# Reading a minibinder's interface with a YdhG-like protein

The starting design is a 92-residue minibinder with three helices, modelled against a bacterial YdhG-like domain-containing protein. Every structure and binding outcome here is computed, and none is measured.

Target sequence: MSDSTVEDFLKSYNPEVRQLVLKTRAVVLAVIPDAIEQVDSPSKIIAYGFGLKYADLICAIAPYKSYVNLIFSQAAQLPDPRGLLTGTGKRARHVKIKTATDIESPGVRSLLEAAVASMTH

Starting design: MSELAKEVEFLLFRGGFALVRFESTGDEEELREFARERAKNVDRYLEAYESSSSSSSSSSSSEESPYMGFLLKELAEVLKEFRELIRRRERQ

In silico complex, binder last:
């Protein structure tokens, strides 16, 4: 993982979105310090997993013009008591992050912890 | 088998995020391109998966077969979601 690679990826996004991505990234890495971080420029995401295969993917950060999605790749069985996950996919669902307060929600940390638990046995 | 597995992983990786981007922005361009250009190949993969499933009780497997089976099953579900989404849009 390289901070310079993430910085390069974020160059095309406005400063507010860049800060939301960096704050979200900090939360992801705090919960999953051993995550392998990959920028995928064609998909416009930063992916996190315990390996490089599709089956190893835990979550991803996707920036847009004015907000960020934290995407969970295998979300169907994740406990979400705060109702933060949205989307119609049977696998990938996401949390919309519009402000720094959204990143700080205990529900976000709980979702990340649940996603990690579902990957480990 | 590594070329096919890599191609299917690529489709899964991109397909899932294209769906989320569409749901988040309303921009269906990536989703429609994925469905048009990749669906030809994906339909062939689905047919291969369904044929392999019907004969899997008698077929020998390599160390890559269980992972390929997992990938193709995931891909079949993603394709069903994409086809339903496109069908709904065309009815408007």
């Amino acid at each position: 993982m390289s901070d310079s690679t993430v910085e390069d990826f974020l160059k095309s996004y406005n400063p507010e979105v860049r800060q939301l991505v960096l704050k979200t990234r900090a939360v992801v890495l705090a919960v999953i310090p051993d995550a392998i971080e990959q920028v995928d420029s064609p998909s416009k995401i930063i992916a996190y997993g315990f390996g490089l295969k599709y089956a190893d993917l835990i979550c991803a950060i996707a920036p847009y013009k004015s907000y960020v999605n934290l995407i969970f790749s295998q979300a169907a069985q994740l406990p979400d008591p705060r109702g933060l996950l949205t989307g119609t996919g049977k696998r990938a669902r996401h949390v919309k992050i519009k402000t720094a307060t959204d990143i700080e929600s205990p529900g976000v940390r709980s979702l990340l912890e649940a996603a990690v638990a579902s990957m480990t046995h | 088998m590594s070329e096919l597995a890599k191609e299917v992983e690529f489709l899964l990786f991109r397909g899932g995020f294209a769906l989320v981007r569409f749901e988040s922005t309303g921009d269906e361009e990536e989703l429609r391109e994925f469905a048009r250009e990749r669906a030809k190949n994906v339909d062939r993969y689905l047919e291969a998966y369904e044929s392999s499933s019907s004969s899997s009780s008698s077929s020998s497997s390599s160390e890559e077969s269980p992972y390929m089976g997992f990938l193709l099953k995931e891909l079949a579900e993603v394709l069903k979601e994409f086809r339903e989404l496109i069908r709904r849009r065309e009815r408007q």

The binder's first helix lies across the target's strands, running from target Y54 past I45 and I71 to Y64 and T88. Its third helix meets the target around Y54, A55, K90 and R91. Each candidate is compared with the parent, the best design up to that point.

## F17->L + E30->V

Binder F17 rests on target I45, L57, A60 and I71, while E30 has no steady partner. Can leucine and valine stand in?

Prediction: Little changes, and the parent stays. L17 touches target S43 and I45 but reaches less of the hydrophobic patch, and V30 makes no lasting contact. The contacts do not explain why the shorter reach costs so little.

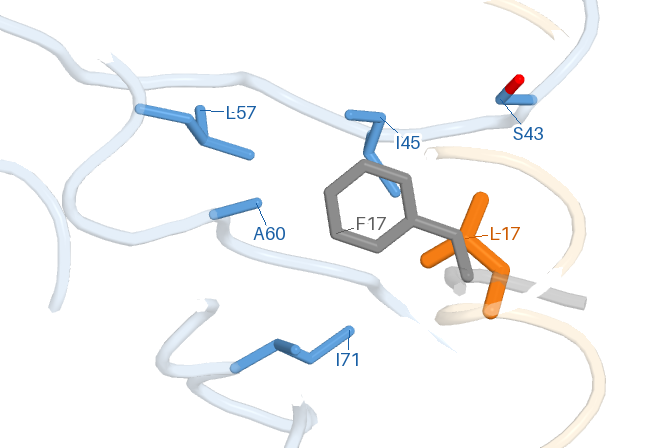
F17->L beside target S43, I45, L57, A60 and I71, with the old side chain gray, the new one orange and the target's residues blue. Dashes in these pictures mark polar contacts in a single prediction; some don't hold up in repeat predictions, and the text doesn't count them.

## G16->V

Binder G16, in the first helix, only grazes target A92. What happens when it acquires a side chain?

Prediction: A large predicted gain makes this the parent. V16 packs against target Y54, as binder F13 now does too. Valine probably fills space beside the ring that glycine leaves empty, and it may also stiffen the helix.

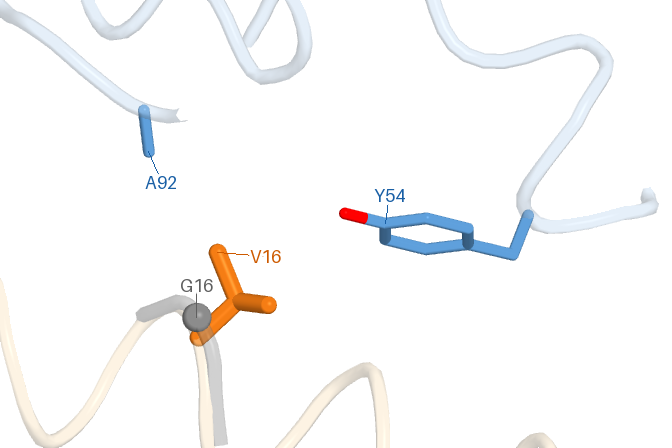
G16->V with target Y54 and A92.

## F13->Q

Binder F13 now leans on target Y54. How does a polar amide fare in its place?

Prediction: The result is a predicted loss, so the parent stays. The binder adopts a different pose, with Q13 touching target L52 and hydrogen bonding to its backbone. Without the ring, this design may be less firmly held in its earlier position.

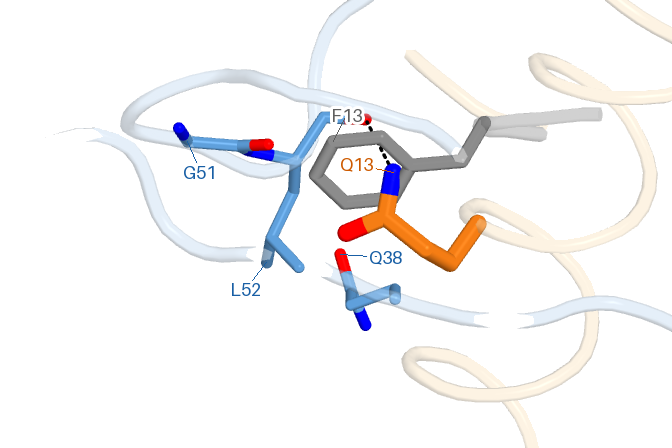
F13->Q near target Q38, G51 and L52, with the old binder laid onto the new pose.

## F17->N

In the parent, binder F17 covers target S43, I45, L57, A60 and I71. Does asparagine suit this spot?

Prediction: This candidate is set aside with a predicted loss. N17 hydrogen bonds to target S43 and touches I45, but leaves the rest of the patch, and binder R14 loses its hold on target P42 and S43. Since leucine is tolerated, hydrophobic character seems to matter more than the ring itself.

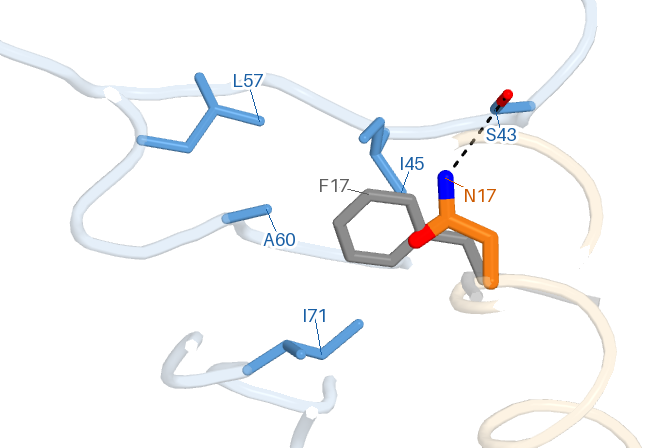
F17->N with target S43, I45, L57, A60 and I71.

## V8->A + R44->K

Neither binder V8, in the first helix, nor R44, in the second, steadily touches the target. Do these conservative replacements matter?

Prediction: It is roughly a draw, and the parent remains. Both new side chains stay off the interface, which probably explains the indifference.

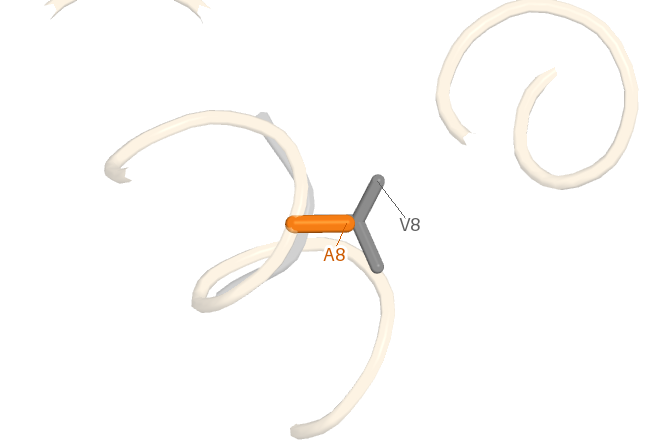
V8->A, with no target residue close enough to draw.

## R14->F + E23->S

Binder R14 touches target P42 and S43 and hydrogen bonds to the P42 backbone. E23 lies against target G87 and T88, bonding to both the backbone and side chain of T88. What do phenylalanine and serine bring?

Prediction: Together they bring a predicted loss and are dropped. F14 still touches target P42, while S23 merely brushes H94. Both positions give up hydrogen bonds, so either could be responsible.

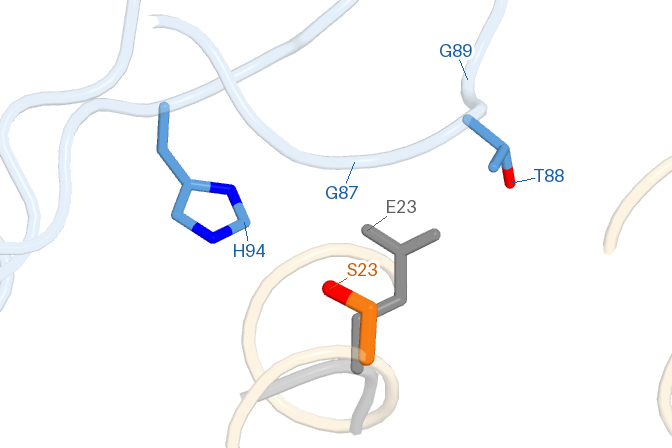
E23->S with target G87, T88, G89 and H94.

## E23->G + Y67->F

Binder E23 holds target T88. Binder Y67, in the third helix, packs against target K53 and A55 and hydrogen bonds to the Y54 backbone. Can the design spare a side chain and a hydroxyl?

Prediction: The predicted loss is large, and the parent stands. No reliable pose emerges. Removing hydrogen-bonding groups at two separate sites may loosen the whole interface, though their shares cannot be separated.

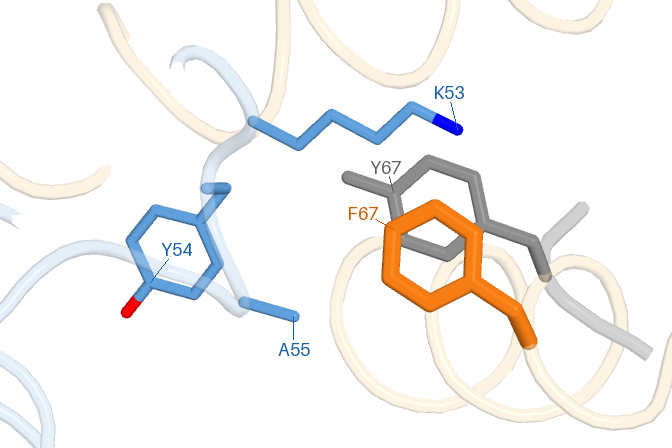
Y67->F with target K53, Y54 and A55.

## E9->D + L12->K

Binder E9 touches target K53 and Y54 and bonds to the Y54 backbone, while L12 lies against Y54. How do a shorter acid and a lysine fare?

Prediction: A large predicted loss rules out the pair. The binder cannot be placed with confidence. One plausible cause is that lysine puts a charge where leucine offers a hydrophobic surface.

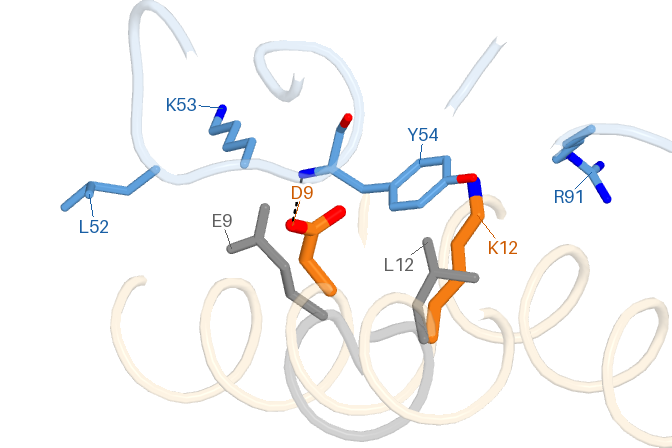
E9->D + L12->K with target L52, K53, Y54 and R91.

## E77->D

Binder E77, in the third helix, forms a salt bridge with target K90 and touches R91. Does its length matter?

Prediction: The candidate comes out about level, leaving the parent in place. D77 pairs with target R91 instead. With two flexible basic side chains nearby, either acid can apparently find a partner.

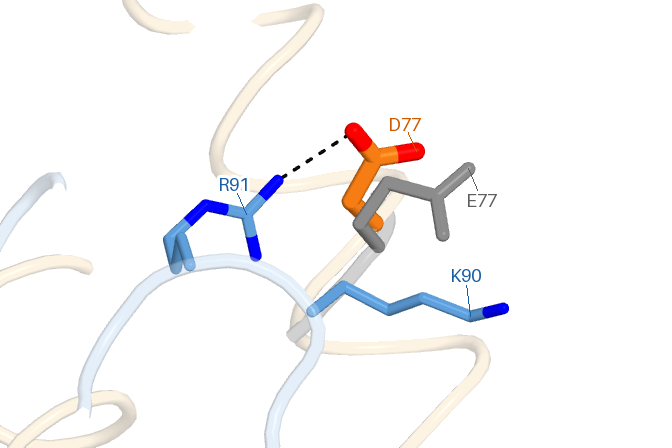
E77->D with target K90 and R91.

## E9->R + E81->L

Binder E9 bonds to the target's Y54 backbone beside K53, and E81 skims G89 and K90. What follows from exchanging both acids?

Prediction: A large predicted loss follows, and neither replacement is kept. There is no dependable pose to inspect. Arginine may be unable to accept the backbone hydrogen bond and may repel target K53, but L81 could also contribute.

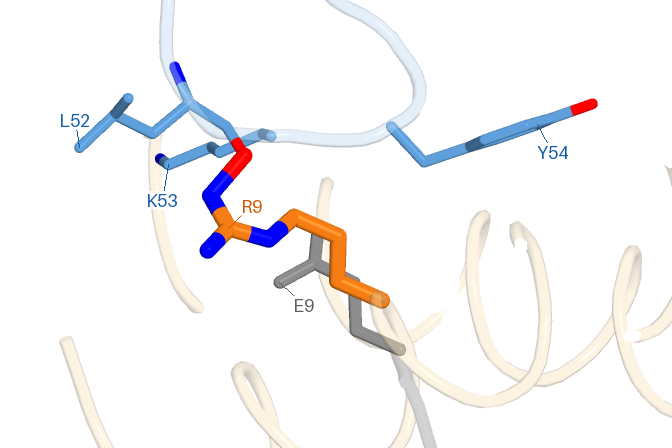
E9->R with target L52, K53 and Y54.

## F13->Q + L75->S

Binder F13 contacts target Y54, whereas L75, in the third helix, has no steady target contact. How does glutamine fare alongside serine?

Prediction: This pair earns a predicted gain and becomes the parent. Q13 touches target Y54 and hydrogen bonds to D40, and binder E30 reaches target K44. Because F13->Q alone is a predicted loss, S75 makes the difference in this combination. It stays off the target, so its effect may run through the binder's own packing.

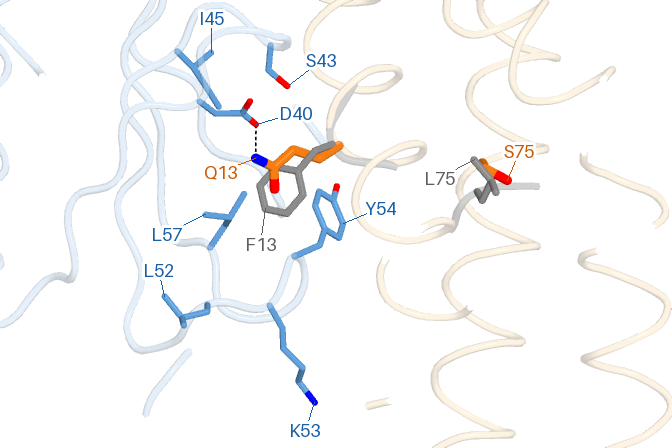
F13->Q + L75->S with target D40, S43, I45, L52, K53, Y54 and L57.

## E23->D + E81->P

Binder E23 grips target G87 and T88, while E81 lightly touches G89, K90 and R91. Is there room for aspartate and proline?

Prediction: The parent survives, as this is a large predicted loss. D23 keeps the bonds to target T88 but loses G87, and P81 has no steady contact. Proline may disrupt the third helix, so the shorter acid cannot be blamed alone.

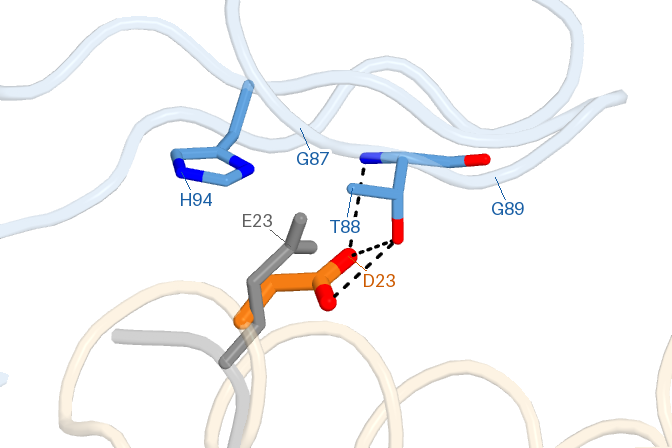
E23->D with target G87, T88, G89 and H94.

## L12->M + E77->A

Binder L12 sits against target Y54, and E77 now only brushes R91. What do methionine and alanine do?

Prediction: They produce a large predicted loss and are discarded. M12 still touches target Y54, but the pose shifts, binder F70 leaves that ring, and A77 has no partner. Leucine's shape may matter, as may the lost charge near target R91.

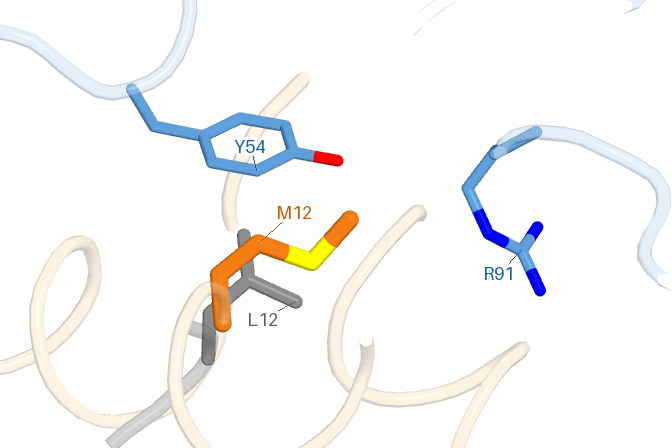
L12->M with target Y54 and R91.

## E23->N + E74->Q

Binder E23 bonds to target T88, and E74, in the third helix, forms a salt bridge with R91. Can neutral amides replace the acids?

Prediction: With a large predicted loss, the candidate goes no further. Its placement is uncertain. Glutamine cannot form the salt bridge, and asparagine may hold target T88 less well, so both are suspects.

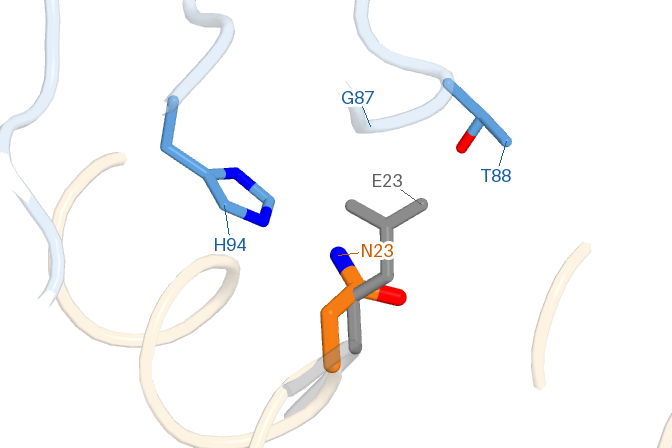
E23->N near target G87, T88 and H94, with the candidate laid onto the parent's pose.

## E74->M

Binder E74 both packs against target R91 and pairs with its charge. Is an uncharged chain of similar length enough?

Prediction: This single replacement causes a large predicted loss, and E74 stays. No convincing pose remains. Together with the glutamine candidate, this suggests that the negative charge facing target R91 is what counts.

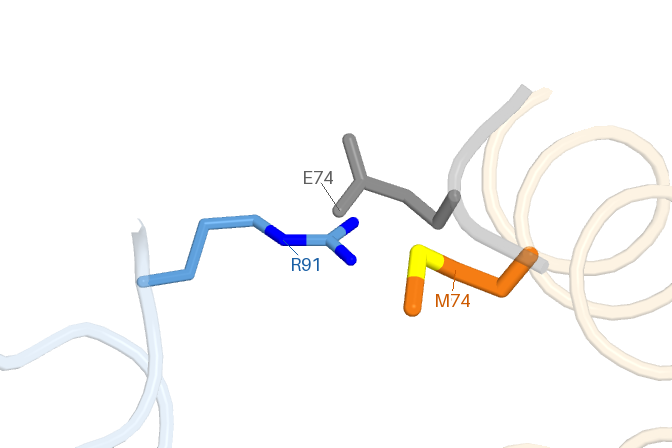
E74->M with target R91.

## E9->D + E90->R

Binder E9 meets target K53 and Y54, while E90, near the binder's end, has no steady partner. What comes of shortening one and reversing the other's charge?

Prediction: A predicted gain carries both into the parent. D9 preserves the contacts and the bond to the target's Y54 backbone, and R90 stays off the interface. Binder M1 reaches target K53, and Q13 trades D40 for L57 and the L52 backbone. Neither replacement can claim sole credit, but aspartate is evidently acceptable here, which points to L12->K in the earlier pairing.

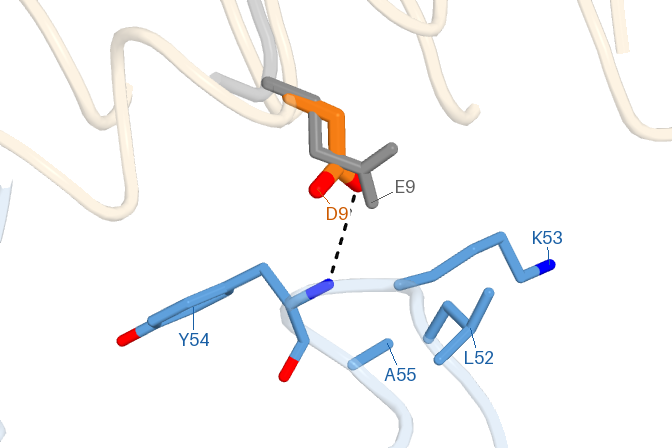
E9->D with target L52, K53, Y54 and A55.

## D9->E + L12->A

Binder D9 and L12 both contact target Y54, with D9 also touching K53. What if glutamate returns and leucine shrinks?

Prediction: The outcome is a large predicted loss, and the parent holds. The model finds no trustworthy pose. Glutamate serves in earlier parents, so the likelier cause is alanine being too small to cover target Y54.

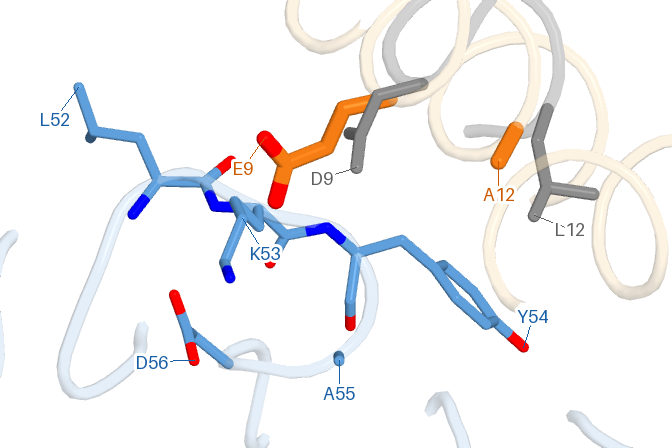
D9->E + L12->A near target L52, K53, Y54, A55 and D56, with the candidate laid onto the parent's pose.

## F10->L + S24->V

Binder F10 touches target P42. S24 packs against target Y64 and hydrogen bonds to target Y67 and N69. How do leucine and valine compare?

Prediction: Both are adopted with a predicted gain. V24 gives up those bonds and packs against target Y64 and H94. L10 just grazes target D40, while binder R14 gains a salt bridge to D40 and contact with P42. Either valine's fit against the rings or the new arginine contacts could explain it.

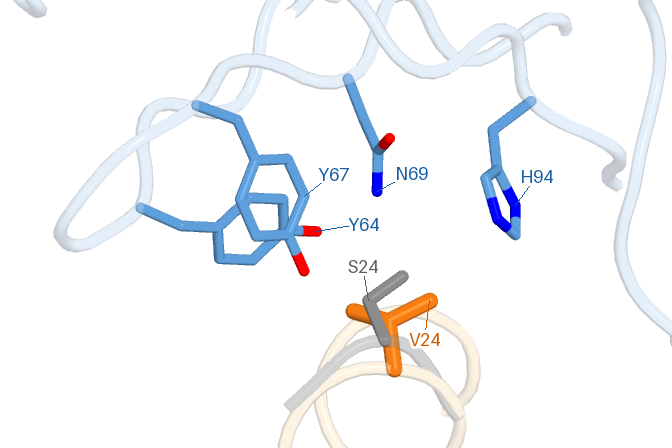
S24->V with target Y64, Y67, N69 and H94.

## The final design

The best design overall carries E9->D + F10->L + F13->Q + G16->V + S24->V + L75->S + E90->R. It shows a large predicted gain over the start, and its interface is modelled with confidence.

Final sequence: MSELAKEVDLLLQRGVFALVRFEVTGDEEELREFARERAKNVDRYLEAYESSSSSSSSSSSSEESPYMGFLLKESAEVLKEFRELIRRRRRQ

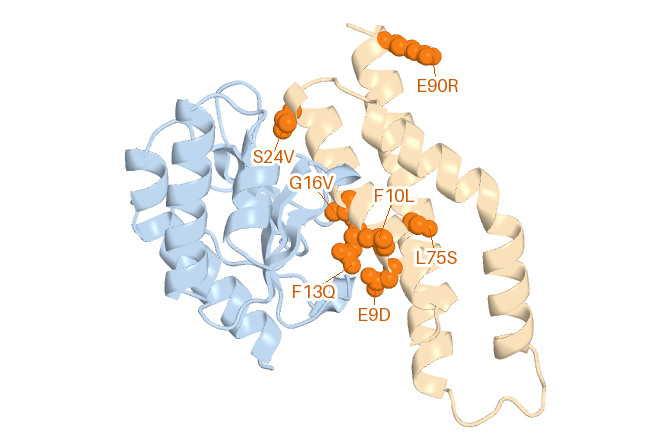
The final complex, with the target pale blue, the binder pale orange and side chains that differ from the start as orange spheres.

## What this target wants

The predictions favor hydrophobic cover for target Y54, supplied by binder L12, V16 and F70. Valine at 16 is the clearest single improvement, while every candidate replacing L12 loses, though always with a second change. Position 17 favors phenylalanine or leucine over asparagine against the patch around target I45. Binder V20 and V24 extend the packing to target I71, H94 and Y64.

Around this core, the predictions favor an acid at binder position 9 for the target's Y54 backbone, glutamate at 23 for T88, and glutamate at 74 for R91. Only the last is supported by a single replacement. Binder R14 and Y67 also look worth keeping, and Q13 is favored only in designs that also carry S75.

The changes to avoid are removing the charge at 74, putting a small polar residue at 17 and, less certainly, disturbing L12 or E23, placing arginine at 9 or putting proline in the third helix.